# Nanobody recognition of a helical surface on a PIN domain-containing protein

A surface that mixes hydrocarbon with charge poses a difficult chemical problem. Nonpolar side chains gain from being covered, whereas charged ones give up their water at a cost that a partner must repay. The site considered here, on a PIN domain-containing protein from Alphaproteobacteria, is such a surface: largely helical, with leucine, isoleucine and methionine lying close to aspartate and arginine.

The target sequence is: MTPLLDTHVLVFLANHNAGRLPAPMLDAIDSAVQSPRVSVASLWEIALKVRAGKLAIDIPPPALPIYCRDMGFVTLPIASEHVLTELDLLPPTRDPFDRLLLAQAQVEGLRLMTLDRALVDHPLAWRAEA

The starting binder, a nanobody, is: QVQLQESGGGLVQAGGSLRLSCTTSGRRFGIIVISWFRQAPGEEREFVGAIFRITGDTYYADSVKGRFTISRDNAKNTFYLQMNSLKTEDTAVYYCAATSTRAYSREEEMDYWGQGTQVTVSS

Structure prediction before any mutation:
């Protein structure tokens, strides 16, 4: 399944902290066989947090799309279908960004690549092959 | 973290062709550009050409345009410098270098360097 990067995964990569990711996750991102998706929702979440002073990122938010292109990531727009679809299984969190990313994964046939303990066991979460 | 190793250097006659390889190993994530530089005896190191690792966009120094071509084999993590119509002025040690920024032609911006491979063009 093609990975959809959770916002914090993109932030680790953009801040040159890829070594903090589990090796199977980084190997999957680097393979280029399944071009990872980056949601516009994640770009928006980053922009909001940077403006609020809650996130430091080495790449200015307007340059994130070029960074994603250089890394071979495909930017995923937010469609009305993504925001209107009910999840088959609700996550234990109420975070609207998490819910939107899961809805995009459900609609687009993607798996959410995440380190969030609340999400890692969700059926739509990305898993390394056994 | 990434290691770069050049190969394919040697002796070739003027007008001939030679293909250099730059094999990458180790943790390659974050590398945006692979660049080739060369240094002739008594000269400063000069830019030859570059390739953006994922997009495949290429750029060349004017002195080699039309004669040199850079390509990639992502499955082998290898980048090639195809050198055609070689001139004695192309004699140099050739280096591959890598950076995590979009800078491609300035040696001071490179994060990693190979050991170099000698190319000698005889008349």
């Amino acid at each position: 399944m093609t990975p959809l990067l959770d916002t914090h995964v993109l932030v680790f990569l953009a801040n040159h902290n890829a070594g903090r990711l589990p090796a199977p996750m980084l190997d999957a991102i680097d393979s280029a066989v399944q071009s990872p998706r980056v949601s516009v929702a994640s770009l928006w979440e980053i922009a909001l947090k940077v403006r609020a002073g809650k996130l430091a990122i080495d790449i200015p938010p307007p340059a994130l799309p070029i960074y994603c292109r250089d890394m071979g990531f495909v930017t995923l727009p937010i469609a009305s279908e993504h925001v209107l679809t009910e999840l088959d299984l609700l996550p234990p969190t109420r975070d609207p960004f998490d819910r939107l990313l899961l809805a995009q994964a459900q609609v687009e046939g993607l798996r959410l690549m995440t380190l969030d303990r609340a999400l890692v066991d969700h059926p739509l979460a990305w898993r390394a092959e056994a | 973290q990434v290691q770069l190793q050049e190969s394919g250097g040697g002796l070739v006659q003027a007008g001939g062709s030679l293909r250099l390889s730059c094999t990458t190993s180790g943790r390659r994530f974050g590398i945006i550009v692979i660049s080739w530089f060369r240094q002739a005896p008594g000269e400063e190191r000069e830019f030859v050409g570059a390739i953006f690792r994922i997009t495949g966009d290429t750029y060349y120094a004017d002195s080699v345009k039309g004669r040199f071509t850079i390509s990639r084999d992502n499955a082998k993590n290898t980048f090639y410098l195809q050198m055609n119509s070689l001139k004695t002025e192309d004699t140099a040690v050739y280096y591959c270098a890598a950076t995590s920024t979009r800078a491609y032609s300035r040696e001071e911006e490179m994060d990693y360097w190979g050991q170099g491979t000698q190319v000698t063009v005889s008349s």

Residues are numbered sequentially along each chain, without an antibody numbering scheme. Each step makes one mutation in the running best and is judged against it. All structures and outcomes reflect a computed view of the interface, and none is an experimental measurement.

## Binder side chains near target Leu26 and Arg69

Step 1 mutates threonine 55 to glutamate in the binder's CDR2 loop, where the threonine only grazes target Arg69 and Asp70. The mutation is predicted to impair binding. No reliable pose emerges, although repulsion from Asp70 could plausibly outweigh any attraction to Arg69.

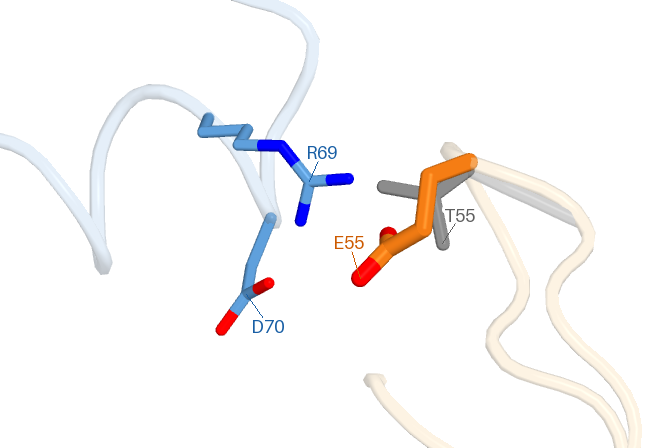
Threonine 55 (gray) to glutamate (orange), overlaid on the earlier pose, with target Arg69 and Asp70 (blue). Here and below, any dashes link polar atoms that lie close in one sampled model; the text counts only contacts that most of the models share.

Step 2 changes arginine 27 to tryptophan in CDR1, replacing a side chain that rests against target Leu26. This is disfavored by the calculation. The variant's placement is uncertain, but the result suggests that a rigid ring cannot stand in for a flexible, positively charged chain.

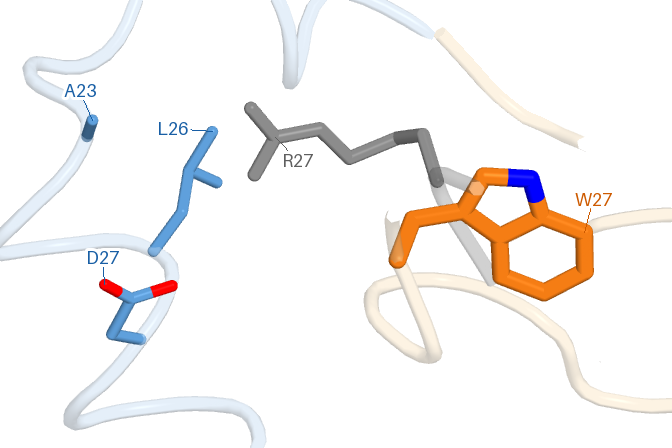
Arginine 27 to tryptophan, with target Ala23, Leu26 and Asp27.

Step 3 takes threonine 55 to tryptophan, at the binder's light contact with target Arg69 and Asp70. The change is expected to hurt. The model settles on no clear arrangement, and one possibility is that this charged margin accommodates a large ring poorly.

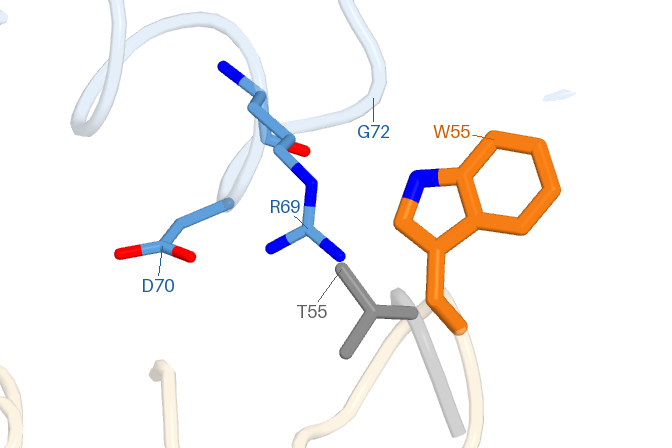
Threonine 55 to tryptophan, overlaid on the earlier pose, with target Arg69, Asp70 and Gly72.

Step 4 mutates aspartate 57 to isoleucine, at a CDR2 position with no persistent target contact. It is predicted to destabilize the complex. No dependable pose results, and the starting contacts do not explain the loss.

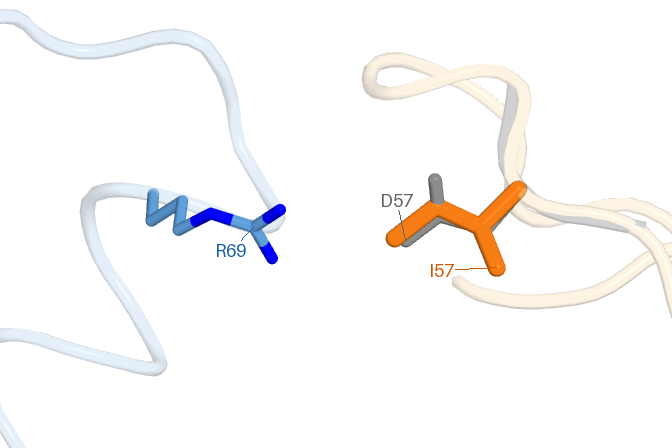
Aspartate 57 to isoleucine, overlaid on the earlier pose, with target Arg69.

## The nonpolar patch around target Leu13

Step 5 changes phenylalanine 29 to lysine in CDR1. The ring lies against target Leu13, Ala18, Leu26, Ile29, Asp30, Met71 and Phe73. The calculation disfavors the mutation and cannot place the variant with confidence. Burying a charge among mostly nonpolar neighbors is the likely cost.

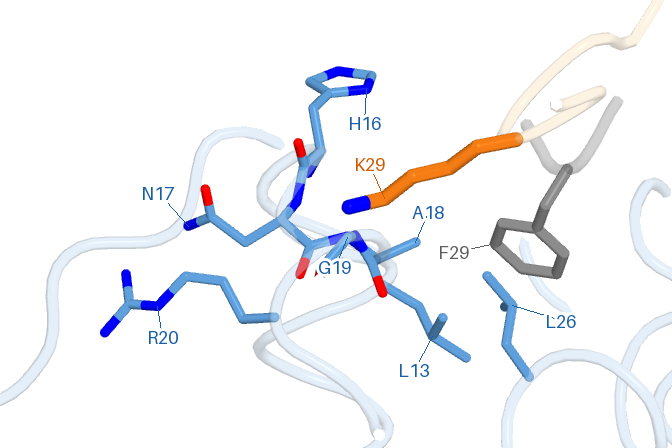
Phenylalanine 29 to lysine, overlaid on the earlier pose, with target residues including Leu13, Ala18 and Leu26.

Step 6 takes phenylalanine 29 to methionine, exchanging the ring on that same patch for an unbranched nonpolar chain. This is predicted to impair binding, and the geometry is left unresolved. Nonpolar character alone seems insufficient, perhaps because methionine must give up much flexibility to pack.

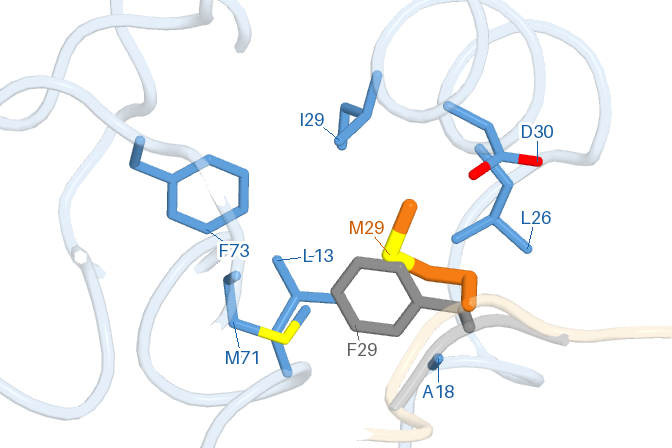
Phenylalanine 29 to methionine, with target residues including Leu13, Leu26, Met71 and Phe73.

## The helix end at target Asp70 and Met71

Step 7 mutates isoleucine 54 to alanine in CDR2, where the isoleucine sits against target Met71 and Gly72. The mutation is predicted to improve binding, and Ala54 enters the running best. The alanine only brushes target Arg69, Asp70, Met71 and Gly72. Since lighter contact is preferred here, isoleucine's branching close to the backbone may fit this surface awkwardly.

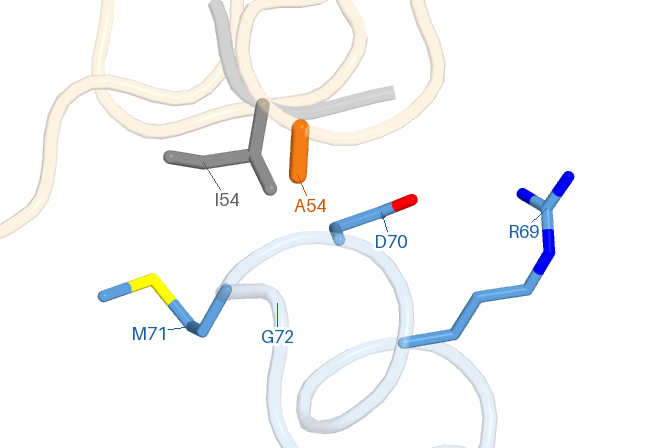
Isoleucine 54 to alanine, with target Arg69, Asp70, Met71 and Gly72.

Step 8 changes arginine 102 to phenylalanine in CDR3. The arginine lies against target Ile66 and Asp70 and forms a salt bridge with the latter, while sitting near the like charge of target Arg69. The change is predicted to destabilize the complex severely. No trustworthy pose remains, which suggests that the salt bridge is worth more than any relief from repulsion.

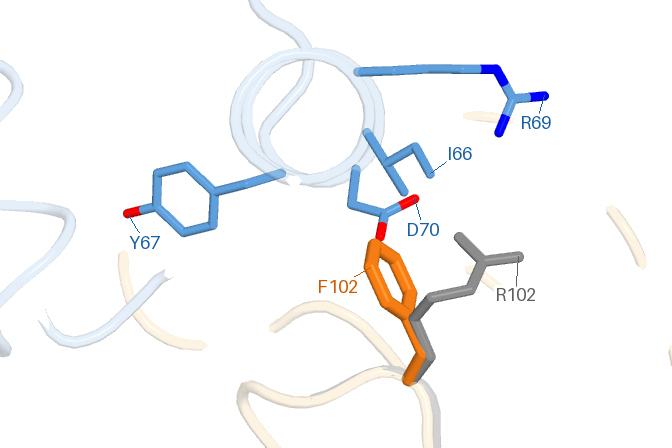
Arginine 102 to phenylalanine, overlaid on the earlier pose, with target Ile66, Tyr67, Arg69 and Asp70.

Step 9 takes arginine 53 to histidine in CDR2. This arginine pairs with target Asp30 in the starting design but only skims target Met71 in the running best. The mutation is expected to hurt greatly, and the variant has no well-defined pose. So faint a contact does not explain the loss, though the shorter, mostly neutral histidine may forfeit attraction to nearby target aspartates.

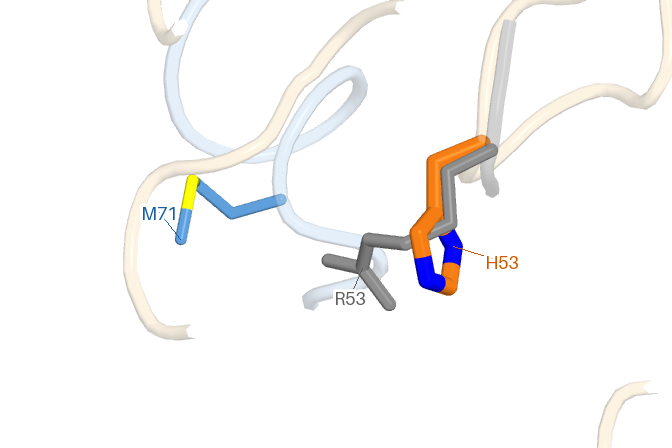
Arginine 53 to histidine, overlaid on the earlier pose, with target Met71.

## CDR1 along the target helix from Leu26 to Asp30

Step 10 mutates arginine 27 to leucine. In the running best, the arginine both leans on target Leu26 and forms a salt bridge with target Asp27. Leucine is strongly disfavored by the calculation. No reliable structure is available, but the side chain cannot form an ion pair, which is a probable cause.

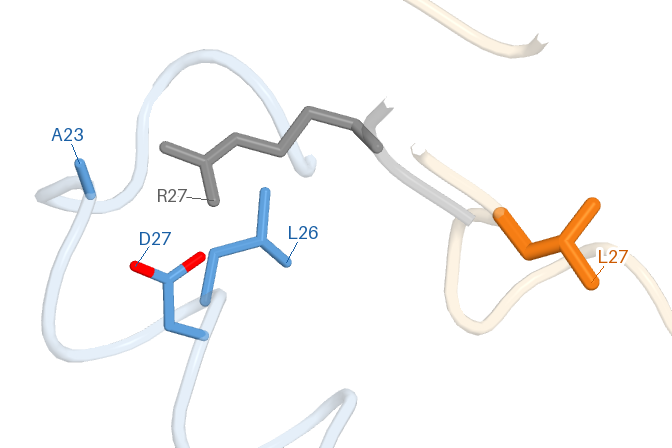
Arginine 27 to leucine, overlaid on the earlier pose, with target Ala23, Leu26 and Asp27.

Step 11 changes arginine 27 to isoleucine, at the same contacts with target Leu26 and Asp27. This is predicted to impair binding markedly, again leaving the pose uncertain. With tryptophan, leucine and isoleucine all disfavored, the position appears to need arginine's charge or reach more than nonpolar surface.

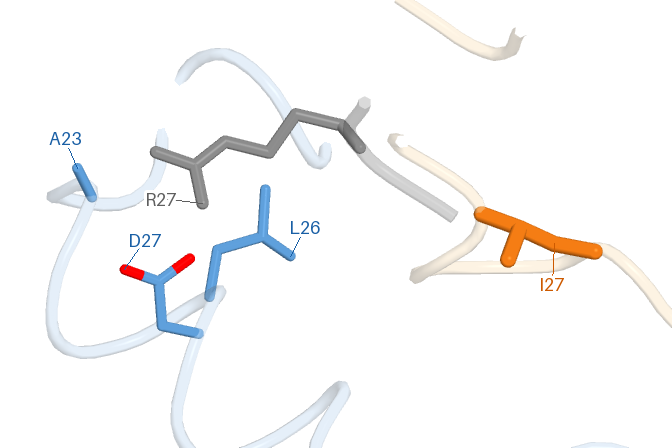
Arginine 27 to isoleucine, overlaid on the earlier pose, with target Ala23, Leu26 and Asp27.

Step 12 takes phenylalanine 29 to aspartate. The binder residue now contacts target Leu13, Ala18, Leu26, Ile29 and Met71, and its backbone makes a hydrogen bond to target Asp30. The mutation is predicted to destabilize the complex greatly, and no convincing arrangement is found. A carboxylate here would probably lose its water while approaching the like charge of Asp30.

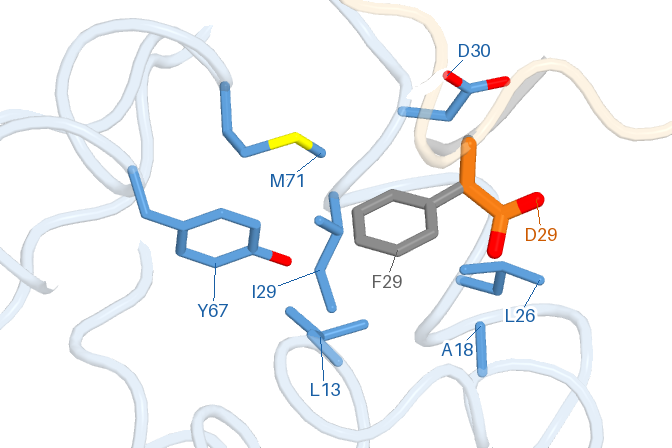
Phenylalanine 29 to aspartate, overlaid on the earlier pose, with target residues including Leu13, Leu26, Ile29 and Asp30.

Step 13 mutates arginine 28 to glutamate, at a CDR1 residue that forms a salt bridge with target Asp30. The change is expected to hurt substantially. The variant cannot be positioned reliably, but reversing the charge presumably turns attraction into repulsion.

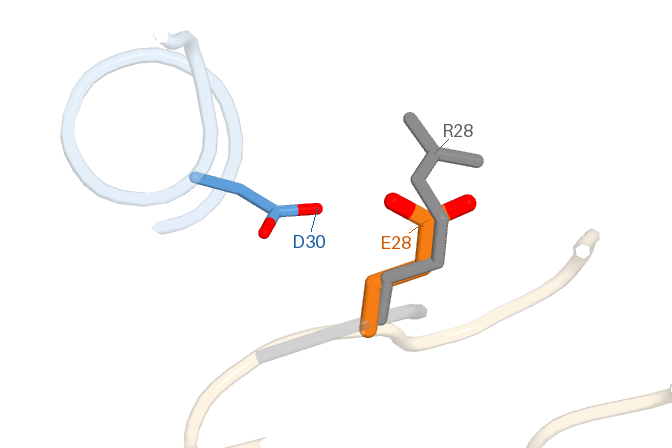
Arginine 28 to glutamate, overlaid on the earlier pose, with target Asp30.

Step 14 changes phenylalanine 29 to isoleucine, replacing the ring that covers target Leu13, Ala18, Leu26, Ile29 and Met71. The mutation is favored by the calculation and joins Ala54 in the running best. Binder Ile29 nestles against target Leu13, Leu26 and Ile29 and keeps the backbone hydrogen bond to Asp30, while the contacts with Ala18 and Met71 lapse. Fit may therefore matter more than coverage, isoleucine being more compact than phenylalanine and less flexible than methionine.

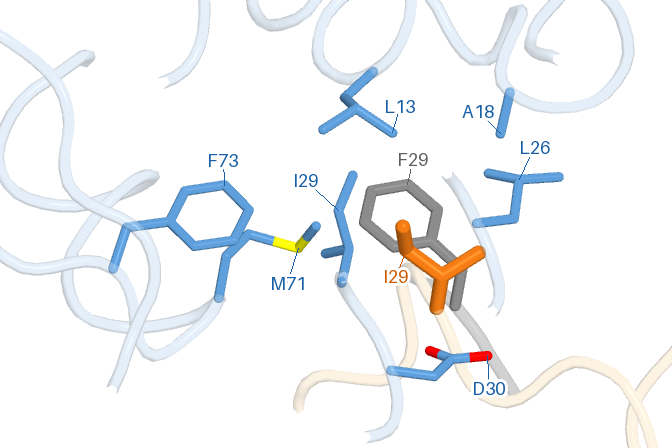
Phenylalanine 29 to isoleucine, with target residues including Leu13, Leu26, Ile29 and Asp30.

## The surface between target Asp30 and Gly72

Step 15 takes alanine 54 to valine, where the binder's methyl group lightly meets target Arg69 through Gly72. This is predicted to impair binding. Valine presses on target Asp70 and Gly72, but binder Arg53 loses a hydrogen bond to the backbone of target Met71, and binder Arg102 no longer packs against Asp70. Like isoleucine, valine branches at the beta carbon, and bulk there may disturb neighboring interactions.

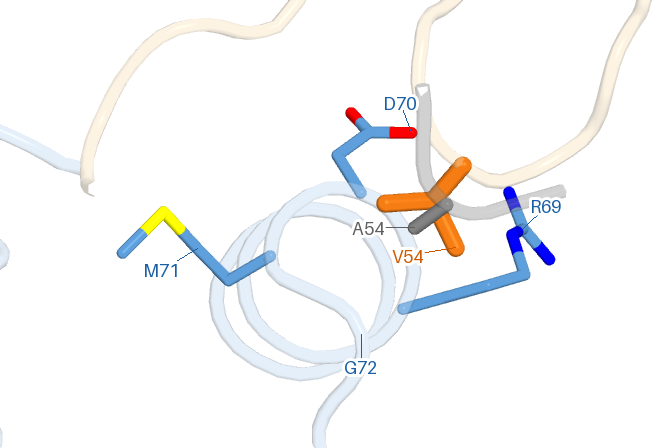
Alanine 54 to valine, with target Arg69, Asp70, Met71 and Gly72.

Step 16 mutates the binder's isoleucine 29 to asparagine, at its contact with target Leu13, Leu26 and Ile29. The calculation disfavors it. Asparagine stays against Leu26 and makes hydrogen bonds to that residue's backbone and to target Asp30, but gives up the other nonpolar contacts. These bonds apparently fail to repay the lost packing and the dehydration of the amide.

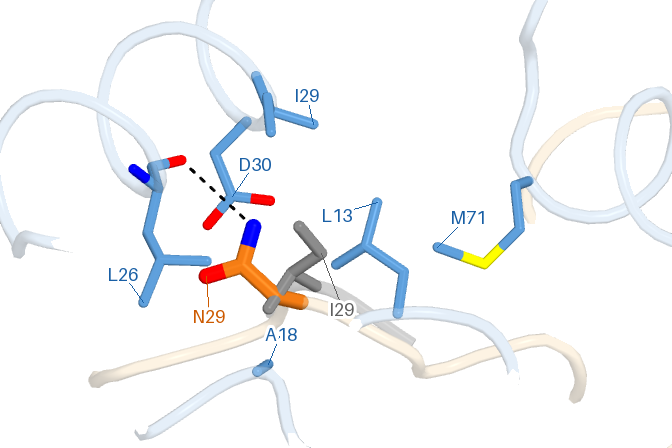
Binder isoleucine 29 to asparagine, with target residues including Leu13, Leu26, Ile29 and Asp30.

Step 17 changes alanine 54 to lysine, at the binder's glancing contact with target Arg69 through Gly72. The mutation is predicted to stabilize the complex and is kept. Lysine lies along target Asp30, Met71 and Gly72, forming both a salt bridge with Asp30 and a hydrogen bond to its backbone. Binder Phe52 gains contact with target Asp70, and binder Arg53 trades its hydrogen bond to the Met71 backbone for a salt bridge with Asp30. An unbranched chain probably avoids crowding near the backbone while carrying a positive charge to the aspartate.

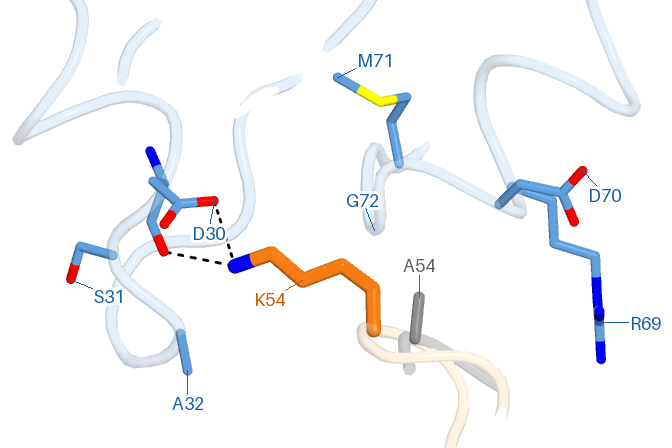
Alanine 54 to lysine, with target residues including Asp30, Asp70, Met71 and Gly72.

## The interface as a whole

The best design overall carries two mutations relative to the start, phenylalanine 29 to isoleucine and isoleucine 54 to lysine. It is predicted to bind far better than the starting nanobody, although its interface is modelled with only moderate confidence.

Its sequence is: QVQLQESGGGLVQAGGSLRLSCTTSGRRIGIIVISWFRQAPGEEREFVGAIFRKTGDTYYADSVKGRFTISRDNAKNTFYLQMNSLKTEDTAVYYCAATSTRAYSREEEMDYWGQGTQVTVSS

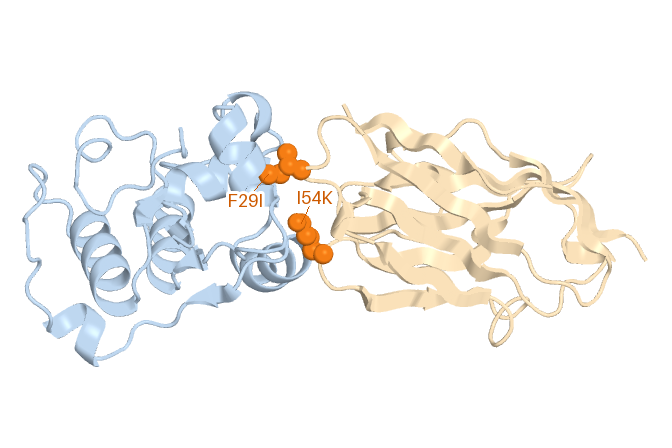
The final complex, with the target pale blue, the binder pale orange and the side chains that differ from the start as orange spheres.

The predictions favor a compact nonpolar contact flanked by positive charge. At binder position 29, isoleucine best suits the patch of target Leu13, Leu26 and Ile29, whereas methionine and the polar or charged replacements are disfavored. Position 54 does best with long, cationic lysine, and the beta-branched valine and isoleucine rank below even alanine.

Binder Arg53 and Lys54 engage target Asp30, while binder Arg102 pairs with target Asp70 and rests on Ile66. Around them, binder Ile32 meets target Tyr67 and Asp70, and binder Phe52 also meets Asp70. Target Arg69 is contacted by binder Thr55 and, through a salt bridge, binder Asp57, so the small polar residue and the acid both appear worth retaining.

The calculations also favor keeping binder Arg27 and Arg28, which pair with target Asp27 and Asp30 in an intermediate design, although neither is among the final modelled contacts. The changes they penalize most heavily are replacing the arginines at positions 27, 28, 53 and 102 and placing an acid on the nonpolar patch beside target Asp30.